Mutating a minibinder against a Claviceps hemerythrin-like protein

The target was a hemerythrin-like domain-containing protein from Claviceps.

Target sequence: MARESTPPHQNGDHMSDREYTIFNRLAETMEQYHDYFRRNYDFIYNAARTSRRPRHLTEEEFLLSAISLVDEINGHHTTEETHIFPHLATRMPEFDSRRGQLVQQHAVIHRGLVDFEDYVQDCLNGQVLEMDVLREKMDSWGSALMQHMDEEVRMLKADRMIRIWTKDEMQHLPI

Starting binder sequence: MKDDDDDDDDEIIDLLILYLFLYQFLLVKFFFKNPDDDKNPGIVFEFRRQFRSLFKKFQSKIKDNEERRKRR

Folding the sequences together gives this model.
Amino acid sequence: MARESTPPHQNGDHMSDREYTIFNRLAETMEQYHDYFRRNYDFIYNAARTSRRPRHLTEEEFLLSAISLVDEINGHHTTEETHIFPHLATRMPEFDSRRGQLVQQHAVIHRGLVDFEDYVQDCLNGQVLEMDVLREKMDSWGSALMQHMDEEVRMLKADRMIRIWTKDEMQHLPI
Amino acid sequence: MKDDDDDDDDEIIDLLILYLFLYQFLLVKFFFKNPDDDKNPGIVFEFRRQFRSLFKKFQSKIKDNEERRKRR
């Protein structure tokens, strides 16, 4: 596969392609995870909004996919809070575990996910699934998740990170 | 008080983190690309179930580690 060999330097006129790769590493890694969460959210949300479960999934399989998304979002946020954000917080207060903006956003999302998961579990246990209710539960945390994911990536972009960290320090940040 | 117990817990936590990243990496790169794909429906379902199990183990180890530190 051919790679782009000589891209123009558009942002931060002083940054080479190699430097951009180093300083943008965390933003690009997080965006890959965020794209996965967006695709999973959209898959479930569109089924709920249209009241049309994909024909290859039983109701149980569909509901279990929703449970999986909850676990994966919570697991990702937990990994960030325990093993990623503390390193960033040494110089970036938005990642602080007590008062940082991003951890507070995680808490908001988590509360909505608890309510959403409780409903899905009830349906797995025999409550009749109502797609309007499922959609409303997803609305309660989905906007917060999407805004959080955009904000997190913006805070990690190369144009910010080059002002805060050296190249050597970037190599020692987790991820 | 034994520092060896703390070192063993740190190694287990590090290993669980690696597995969490590995499972999410595989899900991100390979499994959800084609949700309609019949080829691996049971494998994707099982992989996501294993992620849930792994995440619960991680949460339990974090809780145990915090309790041990409080006792010192």

All the structures and binding effects described here were computed predictions, not laboratory measurements.

In round 1, the binder containing Leu20Tyr and Phe21Ile was predicted to bind more loosely than the starting design. Both positions lay in the binder's first helix, where Leu20 had only grazed target Thr79 and Phe21 had rested against target Thr79 and Ile84. The mutant could not be placed on the target with confidence. A bulky tyrosine may have crowded the area around Thr79, but the two mutations could not be judged separately. The starting design remained the incumbent.

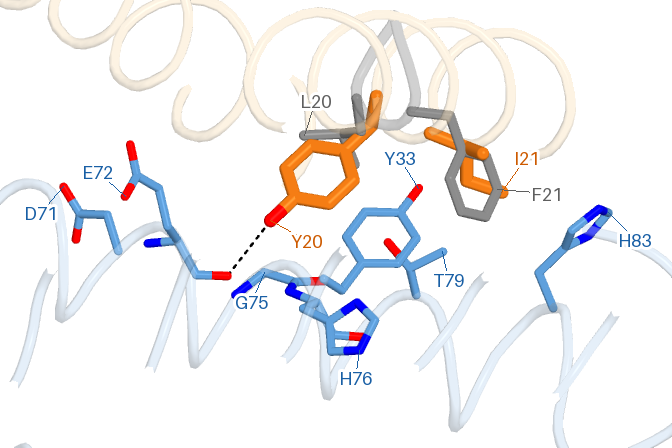
Leu20Tyr and Phe21Ile near target Tyr33, Thr79 and His83, with old side chains in gray, new ones in orange and target residues in blue. Here and below, any dashes link polar atoms that lie close in one sampled model; the description keeps to bonds found in a majority of the models.

In round 2, the model said Phe31Tyr greatly strengthened the interface. Phe31, in the binder's first helix, had made no consistent contact, whereas the tyrosine lay against target Tyr36 and Arg39. The hydroxyl plausibly suited this partly polar patch while preserving a ring for packing. Elsewhere, binder Ile17, Arg52 and Phe55 picked up target Thr82, Ile67 and Asp71, respectively. Phe55 left target Thr78, and the binder's loop let go of target Phe43 and His56. Phe31Tyr was carried forward.

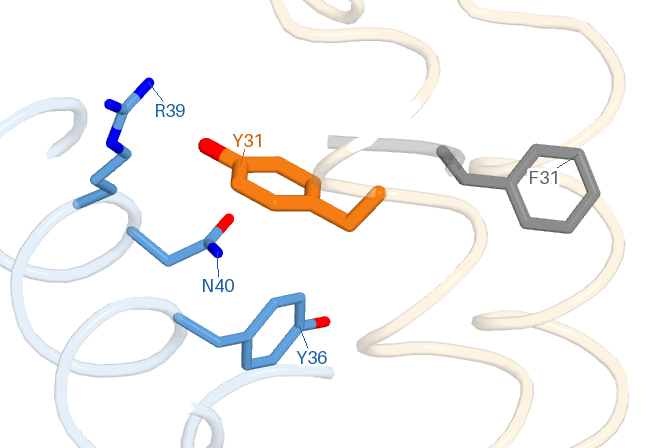
Phe31Tyr beside target Tyr36, Arg39 and Asn40.

Round 3 combined Leu27Ser and Arg52Leu, a pair expected to come out far behind the incumbent if tested. Binder Leu27, in the first helix, had packed against target Tyr36 and Glu72. Arg52, in the second, had touched target Ile67 and hydrogen-bonded to target Ser68. No reliable bound arrangement emerged. Serine offers little packing surface and leucine's side chain cannot donate a hydrogen bond, so either mutation might have been responsible. Both were dropped.

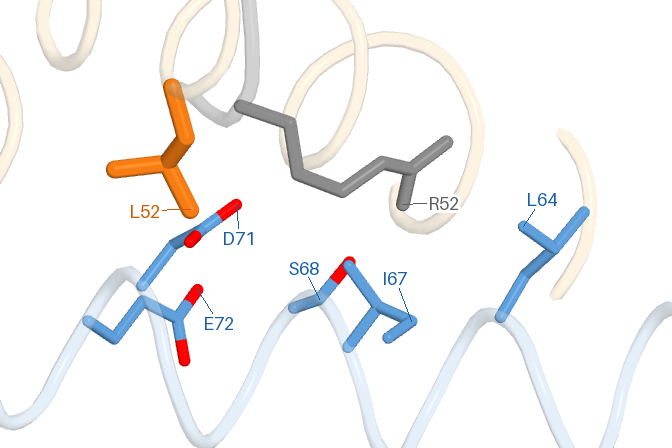
Arg52Leu near target Ile67, Ser68 and Asp71.

Round 4 tried Pro35Gln, with no real effect on affinity expected. The proline, in the binder's loop, had no lasting partner, and the glutamine only brushed target Arg39. Binder Ile17 and Phe21 gained packing, while binder Leu27 and Phe58 lost some. Those shifts may have cancelled out, and the incumbent kept its proline.

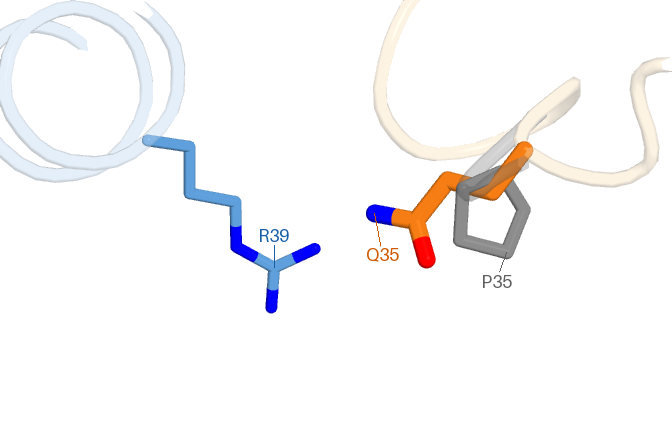
Pro35Gln next to target Arg39.

When Leu27His and Arg52Asp were applied in round 5, binding was predicted to weaken sharply. The model found no dependable placement to replace the one in which binder Leu27 met target Tyr36 and Glu72 and binder Arg52 met target Ile67 and Ser68. Aspartate would have put a negative charge near target Asp71, so repulsion was a reasonable suspect, although histidine might also have fitted poorly at position 27. Neither was kept.

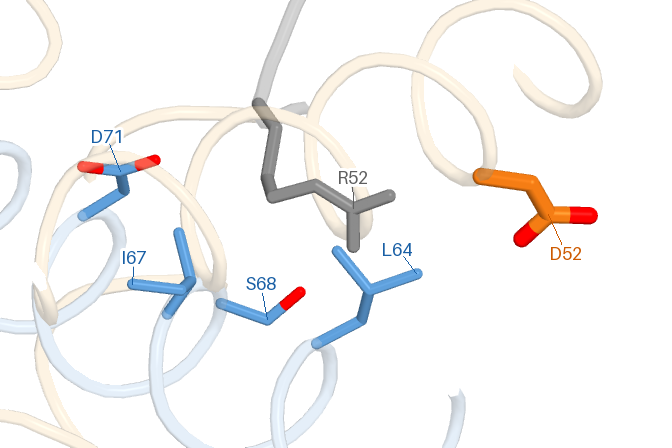
Arg52Asp, overlaid on the earlier design's pose, near target Ile67, Ser68 and Asp71.

In round 6, the sequence containing Phe21Asp and Arg52His was predicted to bind more tightly. Binder Phe21 had been lying against target Thr79 and Ile175. The aspartate kept the Thr79 contact and formed a hydrogen bond with target Tyr33, whose hydroxyl is a natural partner for a carboxylate. At binder position 52, histidine exchanged the contacts with target Ile67 and Ser68 for a hydrogen bond to target Asp71.

Binder Ile17 also gained target Thr78 and Thr79, and binder Leu18 reached target His83, while binder Leu27 lost its packing. The new hydrogen bonds probably helped, but neither mutation could take the credit alone. Both entered the incumbent.

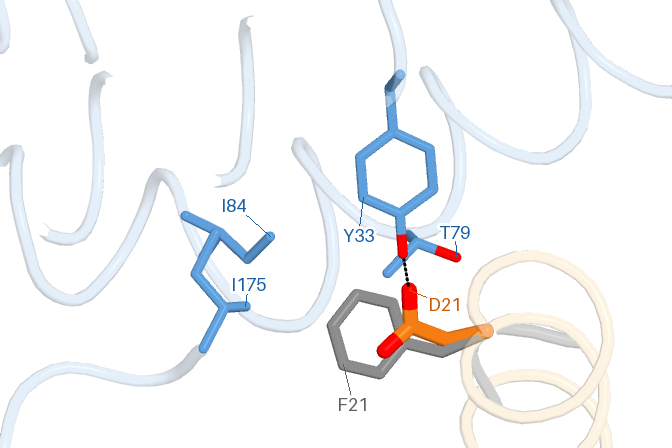
Phe21Asp among target Tyr33, Thr79, Ile84 and Ile175.

In round 7, the model said Gln24His with Pro41Ala severely weakened the interface. Gln24, in the binder's first helix, had leaned on target Tyr33 and hydrogen-bonded to the backbone of target Glu72. Pro41, in the binder's loop, had only skimmed target His56. The mutant's position on the target was too uncertain to interpret. A rigid ring may not have fitted where glutamine did, or losing proline may have loosened the loop. The incumbent stood.

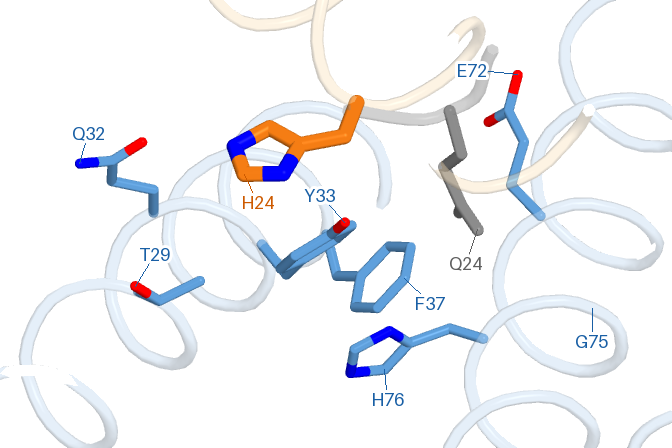
Gln24His, overlaid on the earlier design's pose, near target Tyr33, Glu72 and His76.

Round 8 paired Asp21Gln with Arg48Trp, and the forecast put this variant far behind the incumbent. Arg48, in the binder's second helix, had hydrogen-bonded to target Tyr36, Asn40 and the Ser65 backbone, touched target Ser68 and formed a salt bridge with target Glu72. Tryptophan has neither the charge nor the spread of hydrogen-bond donors for that job, which could explain why no convincing complex appeared. However, the bond from binder Asp21 to target Tyr33 was also at stake. Both mutations were discarded.

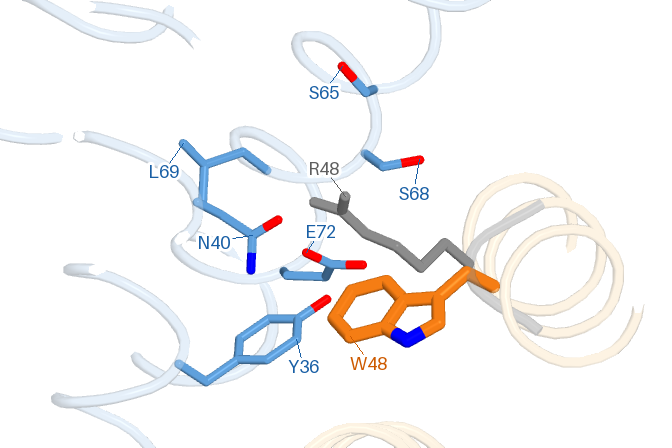
Arg48Trp, overlaid on the earlier design's pose, near target Tyr36, Asn40, Ser68 and Glu72.

In round 9, the computed effect of Asp14Asn and Val28Ile on affinity was beneficial. Both lay in the binder's first helix. Asn14 retained the aspartate's packing against target His83 and added a backbone hydrogen bond to it. Val28 had touched target Gln32, Tyr33 and Tyr36, whereas Ile28 met just the tyrosines, and binder Leu27 regained target Tyr36. The larger aliphatic side chain may have fitted the aromatic surface better, and removing a charge may have helped the helix settle near His83. The pair was carried forward with their separate contributions unknown.

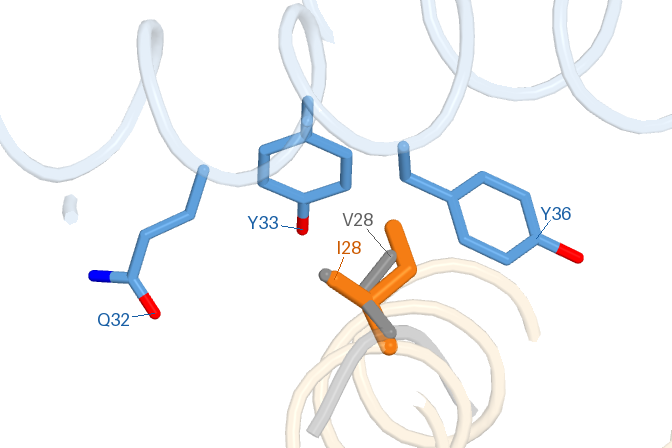
Val28Ile beside target Gln32, Tyr33 and Tyr36.

With Leu18Ser applied in round 10, binding was expected to persist about unchanged. This residue in the binder's first helix went from packing against target His83 to hydrogen-bonding with it, while binder Gln24 lost its packing against target Glu72. Histidine can take either kind of partner, so the trade was perhaps an even one. Leu18 stayed.

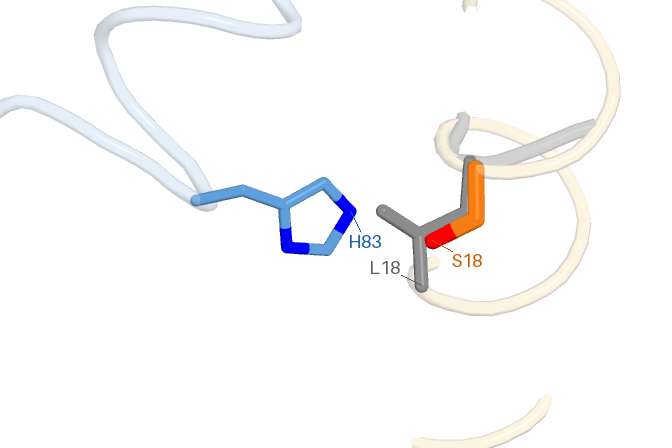
Leu18Ser next to target His83.

In round 11, the sequence containing Phe55Tyr was predicted to bind about as tightly as the incumbent. Either ring, projecting from the binder's second helix, covered target Asp71, Asn74 and Gly75. The hydroxyl found no new partner, suggesting that the ring was the useful part. Packing of binder Gln24 against target Glu72 and of binder Pro41 against target Glu61 lapsed. The mutation was not adopted.

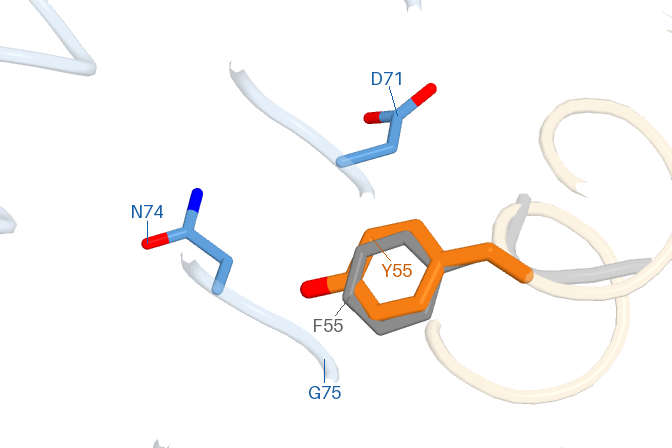
Phe55Tyr beside target Asp71, Asn74 and Gly75.

In round 12, the model said Phe25Tyr with Lys56Ile greatly weakened the interface. Phe25, in the binder's first helix, had rested on target Tyr33, and Lys56, in the second, had formed salt bridges with target Asp71 and Glu117. The variant had no trustworthy docked structure. Removing a positive charge from that acidic patch seemed the likelier cause, though the extra hydroxyl at position 25 could not be ruled out. Neither mutation was retained.

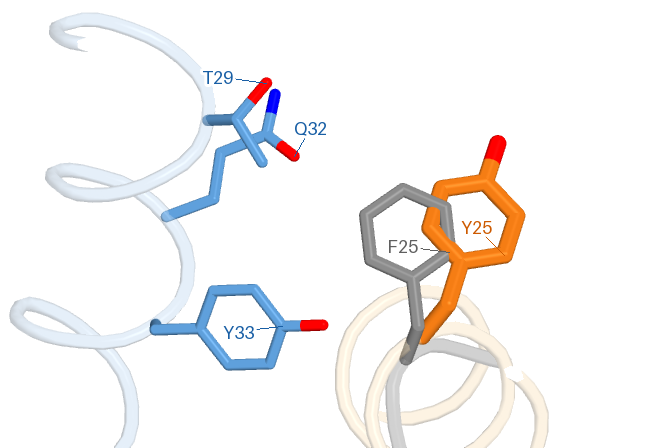
Phe25Tyr near target Thr29, Gln32 and Tyr33.

Round 13 brought Arg48Met and Phe55Leu, a combination expected to trail the incumbent by a wide margin in a test. Methionine could not reproduce binder Arg48's polar links to target Tyr36, Asn40 and Glu72, and leucine lacked the flat face that binder Phe55 had laid over target Asp71, Asn74 and Gly75. The model could not settle on a binding mode. Together with round 8, this pointed to the arginine as important, although it was never mutated alone. The incumbent was unchanged.

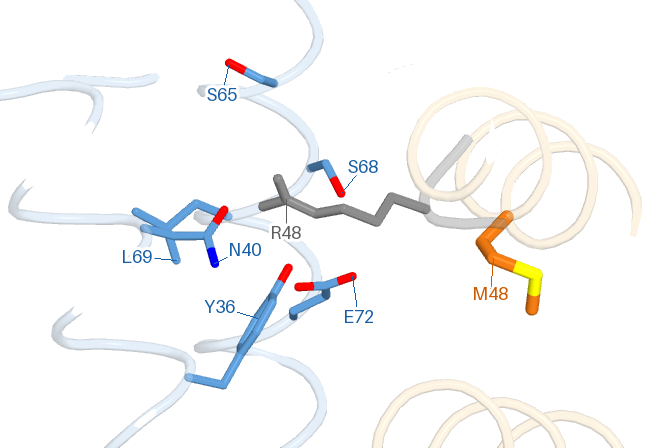
Arg48Met near target Tyr36, Asn40, Ser68 and Glu72.

For Gln24Glu and Phe25Met in round 14, essentially no effect on affinity was expected. Binder Glu24 still lay against target Tyr33 and Glu72 but lacked glutamine's hydrogen bond to the Glu72 backbone. Binder Met25 kept target Tyr33 and added target Gln32, while binder Leu27 slipped off target Tyr36. Unless the mutations offset each other, neither that hydrogen bond nor a ring at position 25 was essential. The pair was left out.

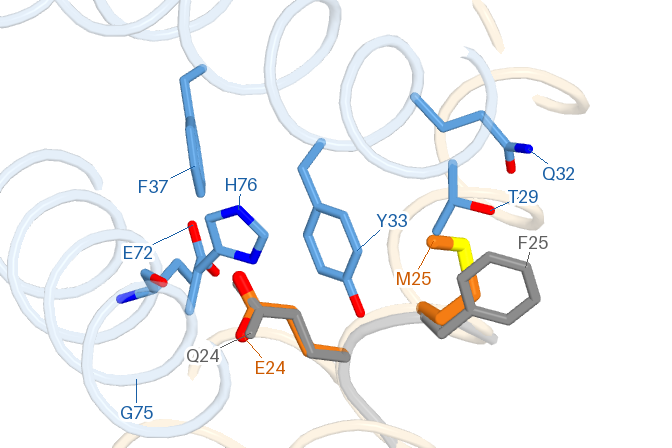
Gln24Glu and Phe25Met near target Gln32, Tyr33 and Glu72.

When Lys29Thr was applied in round 15, predicted binding held steady. Lys29, in the binder's first helix, had made only glancing contact with target Gln32, and threonine had no regular partner, so there was probably little to lose. Lys29 stayed.

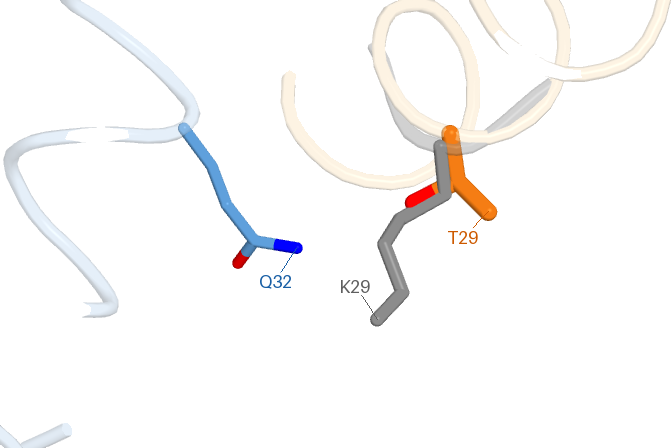
Lys29Thr near target Gln32.

The best design overall was the incumbent from round 9, carrying Asp14Asn, Phe21Asp, Val28Ile, Phe31Tyr and Arg52His. It was predicted to bind far better than the starting design, and its interface was modelled with confidence.

Final binder sequence: MKDDDDDDDDEIINLLILYLDLYQFLLIKFYFKNPDDDKNPGIVFEFRRQFHSLFKKFQSKIKDNEERRKRR

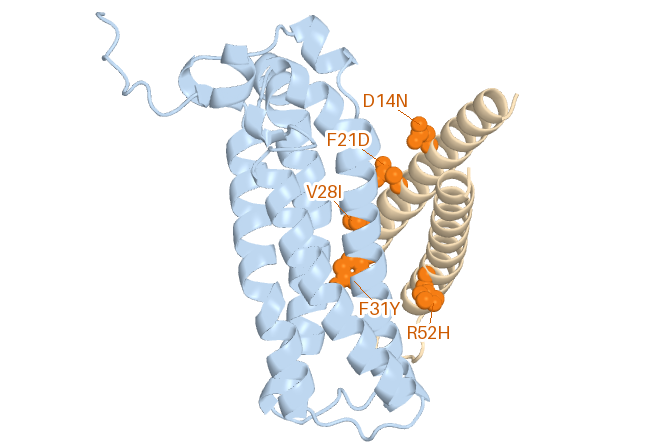
The whole final complex, with the target in pale blue, the binder in pale orange and side chains that differ from the start as orange spheres.

On the binder's first helix, the predictions favored covering the target's Tyr33, Tyr36 and Arg39. Tyrosine at binder position 31 had the clearest support, as the only gain traced to a single mutation. An aliphatic isoleucine at 28, a hydrogen-bond-accepting aspartate at 21 and a neutral asparagine at 14, the last facing target His83, were each favored as part of a pair. Binder Ile17 and Phe32 supplied further packing, while positions 18, 29 and loop position 35 tolerated the polar replacements tried.

On the second helix, the predictions favored positive charges and hydrogen-bond donors facing the target's acids: binder Arg48 at target Glu72, binder His52 at target Asp71, and binder Lys56 at target Asp71 and Glu117. Either phenylalanine or tyrosine served at 55. The changes to avoid, all inferred from double mutants, were hydrophobic replacements at binder positions 48, 52 or 56, an acid at 52, serine or histidine at 27, and possibly rings at 20 or 24.